# Mutations in a minibinder against archease

The target was archease from an Anaerolineae bacterium.

Target sequence: MVVREERPQAPSYRPLEHTADLGLEVWARSLPELYATAAEGMCALYFDLAAVEPREEREIFARGHDREELLIDWLGNLLYAIEVEHFLPRRFEVVELQDNALRARVWGEPFDPKRHRWRTGIKAATYHNLRVAQNGEGLWTTTIIFDT

Starting binder sequence: MSRRDRDEEDRKYLKALLYRLYVIVSSFLEDYRRGRYDKEDFILRLRQFRGMKEYFFDENIEAQERVWELYERIYYEGDLDASEELYEVLRRLL

Here is the predicted structure of the unmutated complex.
């Protein structure tokens, strides 16, 4: 018997269960929503996202030769902002998406150890079985495995 | 976007690429030194940096060119031992 998950609200994300790897499932009605939702889900795995206020806006760009490479670059640039710039993203809007590039508005705030809590440190999103595609109902989906 | 703004944008993007490369190489070397590594997985993770040279700028250009040379040896020629020097060059550059 093939067990199908109930169709979740779109956009949405869900942590992977029953695996040793940290990962995320993502669903969205459009590719821009998919990239924004993947970012939100990654950040929610990394830290207590609900505690972050969307006080400061930044612009983040990403590039790739295909949808999968673009996703890796997008999430990688967010990880750079978190780890190097000490900026915790809260809200994401992909405002421009071309075949090989995206531009996003990202709201968040500097890390504050009195208000913010880390969860699982993420080094990178990986190419492991990575596929960004529409399913049979036209929803964009992906499953992301993280290197921790 | 003006020429100056584009140049600044390219510098920011390169810094992010170099940091991400450093993280991946650092993680690989921990496993490599123990003899517990997956070459195909590492090469696949390096794929994202193929266009990195496009964003090079004049400051520290010699180090950037060395990073690219070592990256090419690893990614295109499979010379995993070059990862040690790549790590050290990146560490000093960042």
């Amino acid at each position: 018997m093939v067990v199908r998950e109930e169709r979740p609200q779109a956009p949405s994300y869900r942590p992977l269960e029953h695996t040793a790897d940290l990962g995320l499932e993502v669903w969205a009605r459009s590719l821009p929503e998919l990239y924004a939702t993947a970012a939100e889900g990654m950040c929610a795995l990394y830290f207590d996202l609900a505690a972050v206020e969307p006080r400061e806006e930044r612009e983040i760009f990403a590039r790739g030769h295909d949808r999968e490479e673009l996703l890796i670059d997008w999430l990688g640039n967010l990880l750079y902002a978190i780890e190097v710039e000490h900026f915790l993203p809260r809200r994401f809007e992909v405002v421009e998406l071309q075949d090989n590039a995206l531009r996003a508005r990202v709201w968040g705030e500097p890390f504050d150890p009195k208000r913010h809590r880390w969860r699982t440190g993420i080094k990178a999103a990986t190419y492991h079985n990575l596929r960004v595609a529409q399913n049979g109902e036209g929803l964009w989906t992906t499953t992301i495995i993280f290197d921790t | 976007m003006s020429r100056r703004d584009r140049d600044e944008e390219d510098r920011k993007y390169l810094k992010a690429l170099l940091y991400r490369l450093y993280v991946i190489v650092s993680s690989f070397l921990e496993d490599y030194r123990r003899g517990r590594y997956d070459k195909e997985d590492f090469i696949l993770r390096l794929r994202q940096f193929r266009g990195m040279k496009e964003y090079f700028f004049d400051e520290n250009i010699e180090a950037q060119e060395r990073v690219w040379e070592l990256y090419e040896r690893i990614y295109y020629e499979g010379d995993l031992d070059a990862s040690e020097e790549l790590y050290e060059v990146l560490r000093r550059l960042l």

Every structure and outcome here was predicted by computer, and nothing was measured at the bench.

## Candidate 1: arginine in place of Lys15

Arginine in place of Lys15, in the binder's first helix, was predicted to be neutral. Both long, positive side chains only grazed the target's Tyr80, so little changed at the interface. The starting design remained the parent.

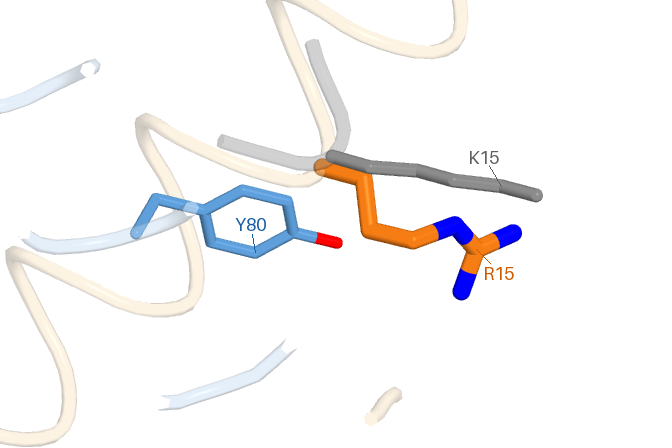
Arginine in place of Lys15 beside Tyr80, with the old side chain gray, the new one orange and the target blue. Dashes in these pictures mark polar contacts in a single prediction; a bond that most other predictions lack is treated as absent in the text.

## Candidate 2: histidine in place of Ser27, leucine in place of Arg50

With histidine in place of Ser27 and leucine in place of Arg50, the design ranked far worse. Ser27, in helix 1, had lightly touched the target's Lys123 and Asp147. Arg50, in helix 3, had hydrogen-bonded to the target's His65 and formed a salt bridge with its Glu69, neither of which a leucine side chain can do. The rejected candidate could not be placed reliably on the target, leaving the cause uncertain.

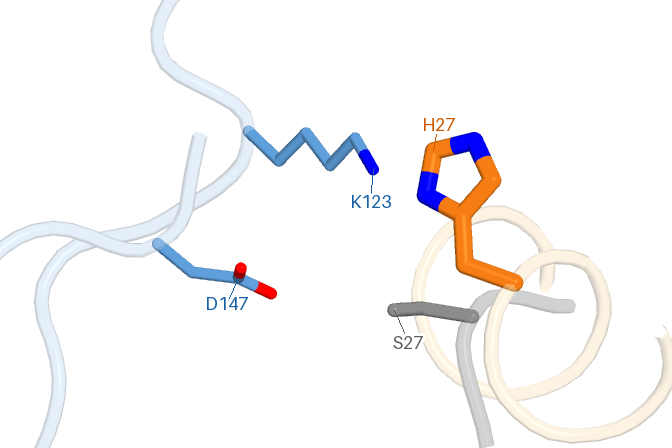
Histidine in place of Ser27, with the target's Lys123 and Asp147.

## Candidate 3: threonine in place of Arg45

Threonine in place of Arg45, in helix 2, came out ahead in the prediction and was carried forward. The arginine had formed a salt bridge with the target's Asp147, whereas threonine merely brushed its Thr126 and Tyr127. Elsewhere, binder Ile24 gained packing against target Ala124, and binder Asp41 a hydrogen bond to target His128. A shorter side chain may have let the helices settle better, outweighing the lost bridge.

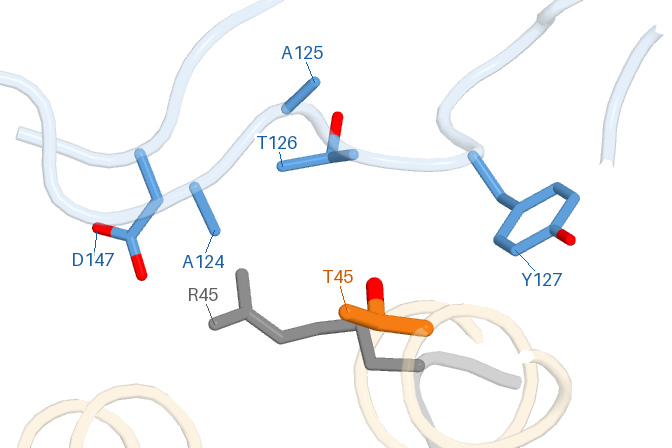
Threonine in place of Arg45, with target residues Ala124 to Tyr127 and Asp147.

## Candidate 4: tyrosine in place of Lys12, isoleucine in place of Ala16

Tyrosine in place of Lys12 and isoleucine in place of Ala16 made the modelled interaction stronger. Lys12 had no lasting contact, but tyrosine lay against the target's Tyr80 and hydrogen-bonded to its Glu85. One turn along helix 1, isoleucine kept alanine's contact with Tyr80 and also reached target Asn77. Covering more of this surface probably helped, though the credit could not be divided. This became the parent.

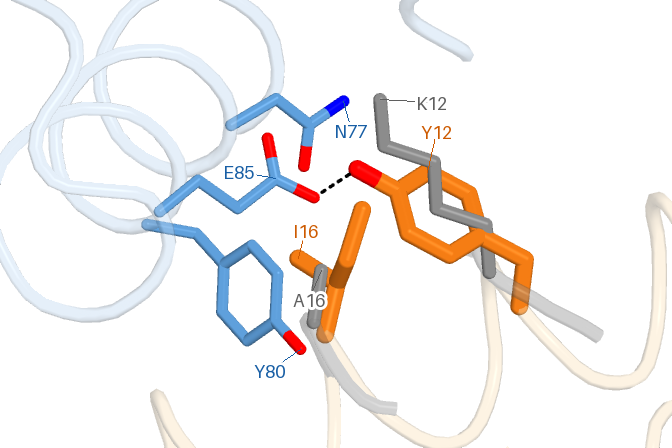
Tyrosine in place of Lys12 and isoleucine in place of Ala16, with the target's Asn77, Tyr80 and Glu85.

## Candidate 5: glutamate in place of Arg4, lysine in place of Arg91

Glutamate in place of Arg4 and lysine in place of Arg91 left the ranking about the same. These positions, in helices 1 and 5, made no persistent target contact before or after, which probably explained why even a charge reversal was tolerated. Neither mutation was kept.

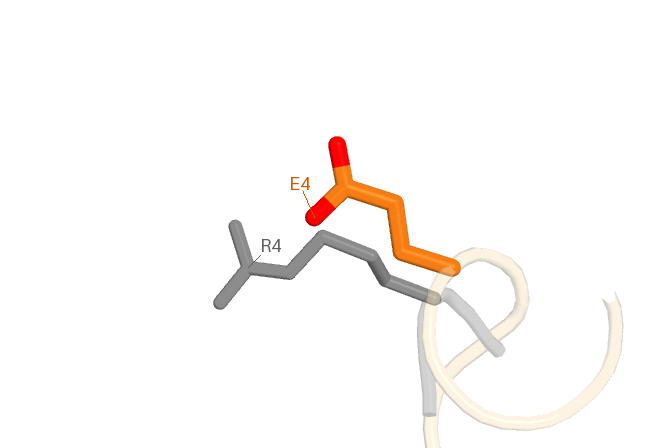
Glutamate in place of Arg4, with no target residue near enough to draw.

## Candidate 6: glutamine in place of Tyr19

Glutamine in place of Tyr19 was predicted to be deleterious and was dropped. From helix 1, the tyrosine had rested on the target's Tyr80, Glu83 and Val84, while glutamine reached only Tyr80. Binder Tyr12 also lost its contacts, and Ile16 lost target Asn77. New contacts from binder Arg20 to target Tyr80 and binder Thr45 to target Asp147 did not compensate. The broad ring seemed to support the whole patch.

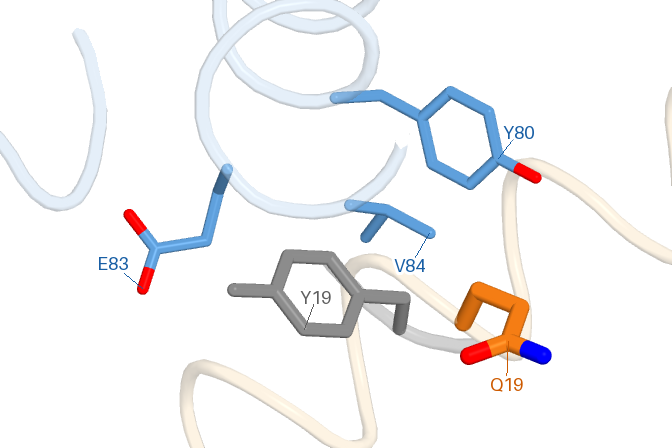
Glutamine in place of Tyr19, with the target's Tyr80, Glu83 and Val84.

## Candidate 7: tyrosine in place of Asp10

Tyrosine in place of Asp10, in helix 1, made no clear difference to the prediction. Aspartate had only skimmed the target's Arg63, and the larger ring found no stable partner. The parent stayed unchanged.

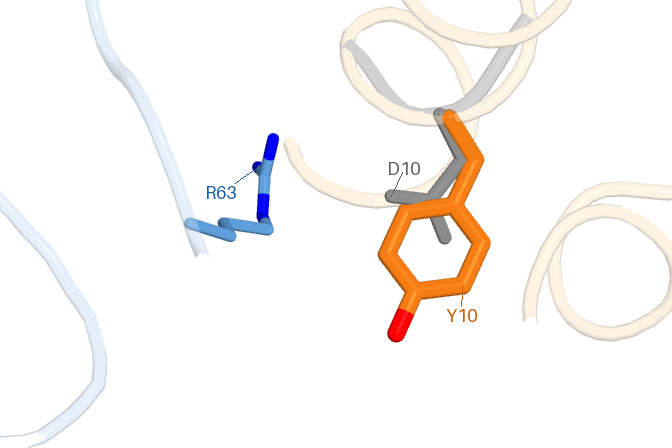
Tyrosine in place of Asp10, with the target's Arg63.

## Candidate 8: glutamate in place of Asp41, asparagine in place of Thr45

The design with glutamate in place of Asp41 and asparagine in place of Thr45 ranked better and became the parent. In helix 2, glutamate preserved aspartate's packing and hydrogen bond with the target's His128. Asparagine turned a glancing contact with target Thr126 into packing, and its amide hydrogen-bonded to the backbone of target Tyr127. That fit to the loop was a plausible source of the gain, although the mutations came together. Elsewhere, binder Tyr12 gained packing on target Glu85, and binder Glu9 lost a salt bridge to target Arg63.

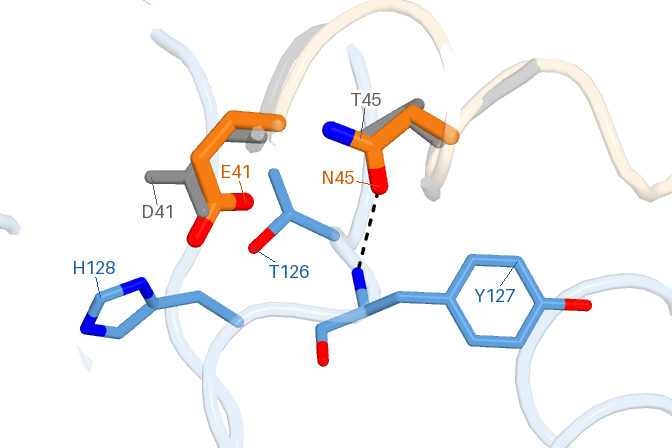
Glutamate in place of Asp41 and asparagine in place of Thr45, with the target's Thr126, Tyr127 and His128.

## Candidate 9: methionine in place of Glu30, alanine in place of Arg47

Methionine in place of Glu30 and alanine in place of Arg47 weakened the modelled interaction, and both were discarded. Glu30, in helix 1, had formed a salt bridge with the target's Lys123, which uncharged methionine scarcely touched. Arg47, in helix 2, had bridged to target Asp66 and leaned on Tyr127, while alanine held neither. Either loss could have mattered, and the return of the bridge from binder Glu9 to target Arg63 did not offset them.

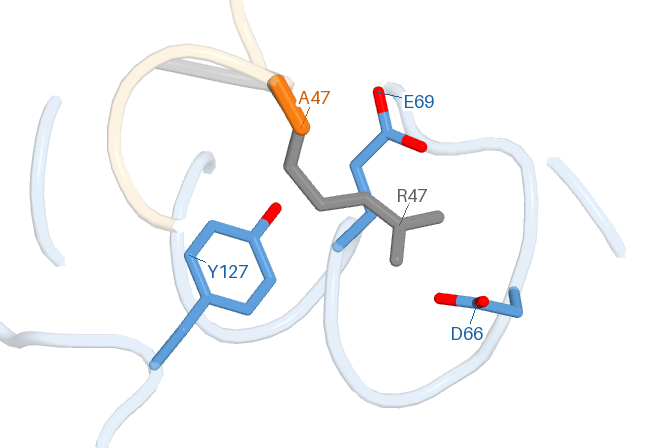
Alanine in place of Arg47, with the target's Asp66, Glu69 and Tyr127.

## Candidate 10: proline in place of Ile16, arginine in place of Asn45

With proline in place of Ile16 and arginine in place of Asn45, the candidate fell far behind in the prediction. Proline kept contact with the target's Tyr80 but lost Asn77, and binder Tyr12 shifted from target Tyr80 and Glu85 to Phe61. Lacking a backbone amide hydrogen, proline may have distorted helix 1. Arginine regained the salt bridge to target Asp147 but gave up asparagine's hold on the loop. The parent was retained.

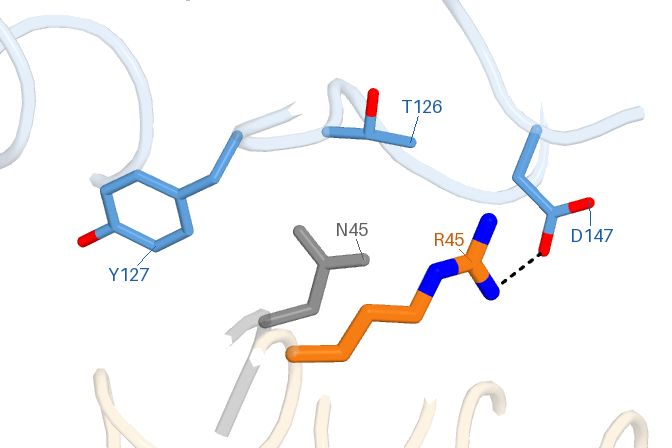
Arginine in place of Asn45, with the target's Thr126, Tyr127 and Asp147.

## Candidate 11: methionine in place of Arg47, glutamate in place of Gln48

Methionine in place of Arg47, together with glutamate in place of Gln48, ranked worse and was set aside. Methionine still lay against the target's Tyr127 but could not form the salt bridge to Asp66. In the adjoining binder loop, Gln48 had packed against target Ile72, whereas glutamate only brushed Ile72 and Tyr127. Both mutations made the binder more negative near an acidic surface, which may have added to the cost.

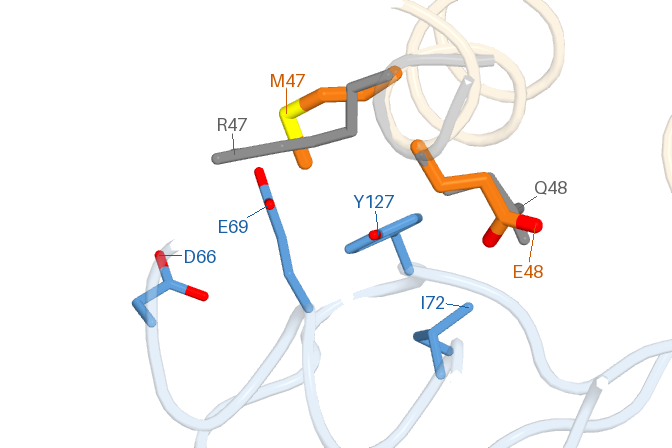
Methionine in place of Arg47 and glutamate in place of Gln48, with the target's Asp66, Glu69, Ile72 and Tyr127.

## Candidate 12: valine in place of Ile16, aspartate in place of Glu41

The combination of valine in place of Ile16 and aspartate in place of Glu41 was predicted to be neutral. Valine still packed against the target's Asn77 and Tyr80, and aspartate kept the hydrogen bond to its His128, though not the packing. Both positions appeared to tolerate a shorter side chain of similar chemistry. The parent kept Ile16 and Glu41.

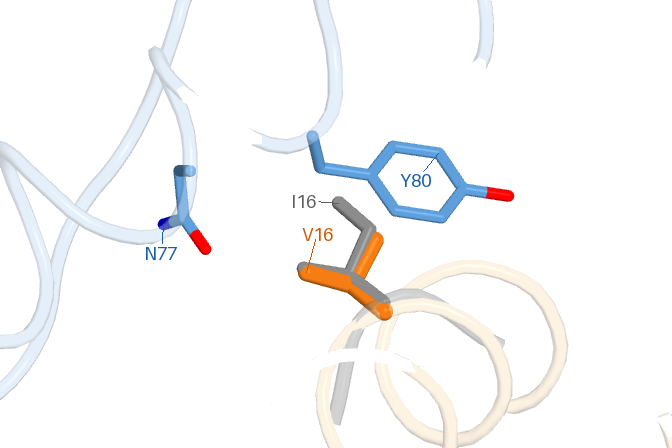
Valine in place of Ile16, with the target's Asn77 and Tyr80.

## Candidate 13: aspartate in place of Ser27, arginine in place of Asn45

Aspartate in place of Ser27 and arginine in place of Asn45 made the modelled interaction much weaker. In the parent, Ser27 hydrogen-bonded to the target's Asp147. Aspartate bridged to target Lys123 instead, but brought a negative charge close to Asp147, while arginine again traded the loop contacts for a bridge to Asp147. Binder Tyr19, Glu30 and Glu41 lost links to target Glu83, Lys123 and His128, respectively. The new salt bridges apparently did not repay this disruption, and neither mutation was kept.

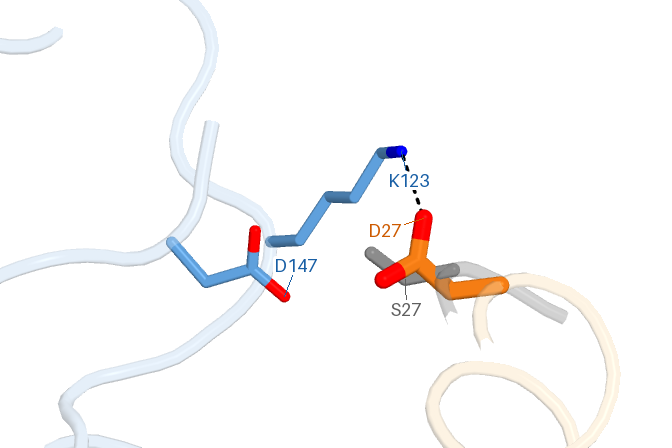
Aspartate in place of Ser27, with the target's Lys123 and Asp147.

## Candidate 14: tryptophan in place of Tyr12, methionine in place of Arg47

Tryptophan in place of Tyr12 with methionine in place of Arg47 came out behind in the prediction and was rejected. The bulkier ring lost tyrosine's packing on the target's Tyr80 and its hydrogen bond to Glu85, which it now just grazed. Methionine again kept target Tyr127 but lost Asp66. Every replacement of Arg47 had ranked worse, suggesting that its charge mattered, but each came with another mutation.

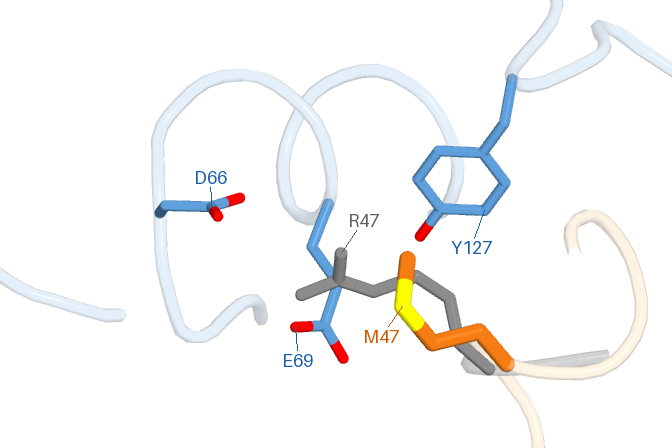
Methionine in place of Arg47, with the target's Asp66, Glu69 and Tyr127.

## Candidate 15: asparagine in place of Glu41, arginine in place of Asn45

Asparagine in place of Glu41 and arginine in place of Asn45 were together predicted to be strongly deleterious. Asn41 lost the hydrogen bond and packing with the target's His128, while Arg45 left target Thr126 and Tyr127 for Asp147. Helix 2 thus lost much of its grip on this loop, a likely reason for the drop. The parent was unchanged.

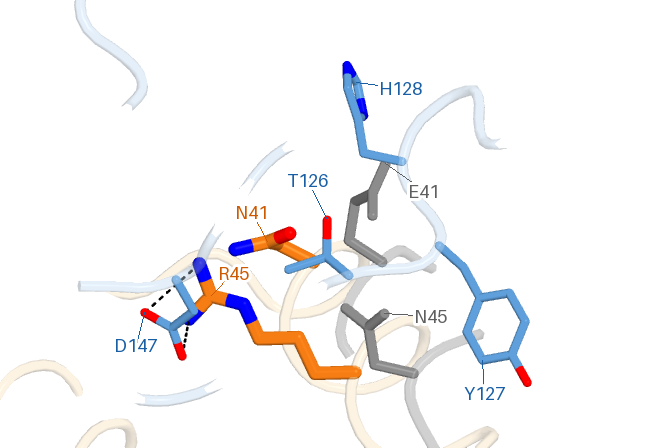
Asparagine in place of Glu41 and arginine in place of Asn45, with the target's Thr126, Tyr127, His128 and Asp147.

## Candidate 16: phenylalanine in place of Asp10

Phenylalanine in place of Asp10 ranked level with the parent and was not adopted. Neither side chain engaged the target consistently. As with tyrosine here, an aromatic ring seemed to add nothing without a surface to rest on.

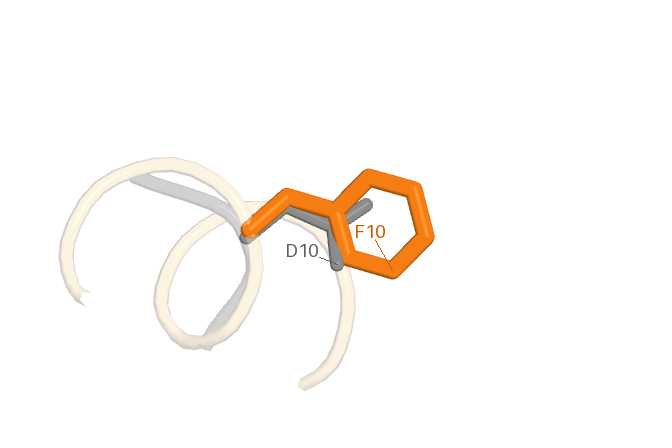
Phenylalanine in place of Asp10, with no target residue near enough to draw.

## Candidate 17: phenylalanine in place of Tyr12

With phenylalanine in place of Tyr12, the modelled interaction was essentially unchanged. The ring still lay against the target's Tyr80 but lost the packing and hydrogen bond with Glu85, while binder Glu9 regained its bridge to target Arg63. The hydroxyl therefore looked dispensable, although that bridge may have masked a cost. Tyr12 stayed in the parent.

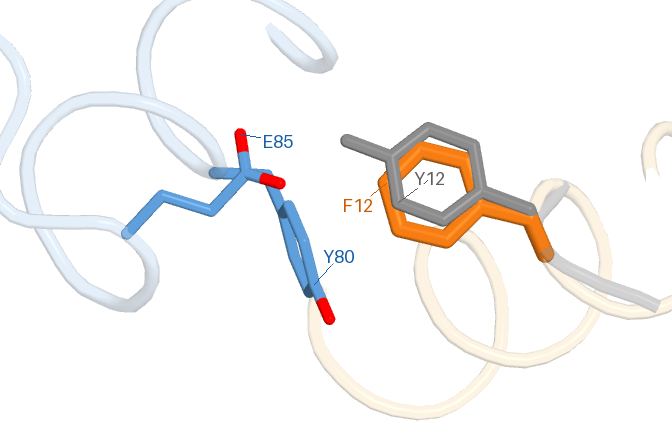
Phenylalanine in place of Tyr12, with the target's Tyr80 and Glu85.

## Candidate 18: glutamate in place of Arg20, glutamine in place of Glu41

Glutamate in place of Arg20 and glutamine in place of Glu41 ranked far worse and were discarded. From helix 1, Arg20 had packed against the target's Asp73 and Gly76, bridged to Asp73 and hydrogen-bonded to Asn77. Glutamate still touched Gly76 and bonded to the Asn77 backbone, but set a like charge beside Asp73. Binder Leu44 and Gln48 also lost their packing on target Tyr127 and Ile72. Since Gln41 kept its contacts with target His128, the charge reversal was the likelier cause.

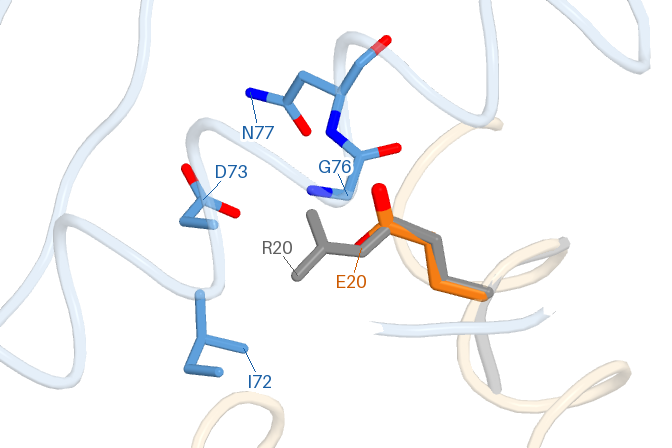
Glutamate in place of Arg20, with the target's Ile72, Asp73, Gly76 and Asn77.

## The resulting design

Candidate 8 was the best overall, carrying tyrosine in place of Lys12, isoleucine in place of Ala16, glutamate in place of Asp41 and asparagine in place of Arg45. It ranked far better than the starting design, and its interface was predicted with confidence.

Final binder sequence: MSRRDRDEEDRYYLKILLYRLYVIVSSFLEDYRRGRYDKEEFILNLRQFRGMKEYFFDENIEAQERVWELYERIYYEGDLDASEELYEVLRRLL

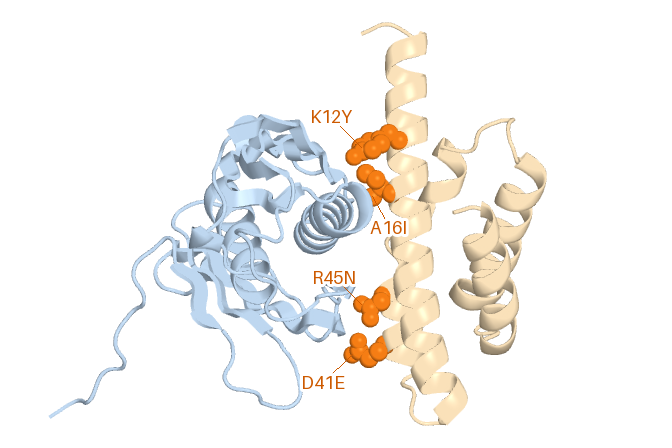
The final complex, with the target pale blue, the binder pale orange and side chains that differ from the start as orange spheres.

## What the predictions favored

Around the target's Tyr80, the predictions favored tyrosine or phenylalanine at binder position 12, isoleucine or valine at 16, and tyrosine at 19. Along the target loop from Thr126 to His128, they favored glutamate or aspartate at binder position 41 and a compact polar residue at 45, with asparagine in the best design.

The best design also matched charges, with binder Arg20, Arg47 and Arg50 facing target Asp73, Asp66 and Glu69, and binder Glu30 facing target Lys123. Small, neutral Ser27 bonded to target Asp147, and Gln48 rested on target Ile72. These positions were changed only in paired mutations, so their individual importance remained uncertain. Binder Tyr13, Val23, Ile24 and Leu44 supplied further packing but were never varied.

The predictions argued against glutamine at binder position 19 and against arginine at 45, despite its salt bridge. With less certainty, they disfavored proline within helix 1, tryptophan at 12, loss of the paired charges, and acidic side chains beside the target's Asp73 or Asp147. The mutations tried at binder positions 4, 10, 15 and 91, which had little or no target contact, brought no predicted gain.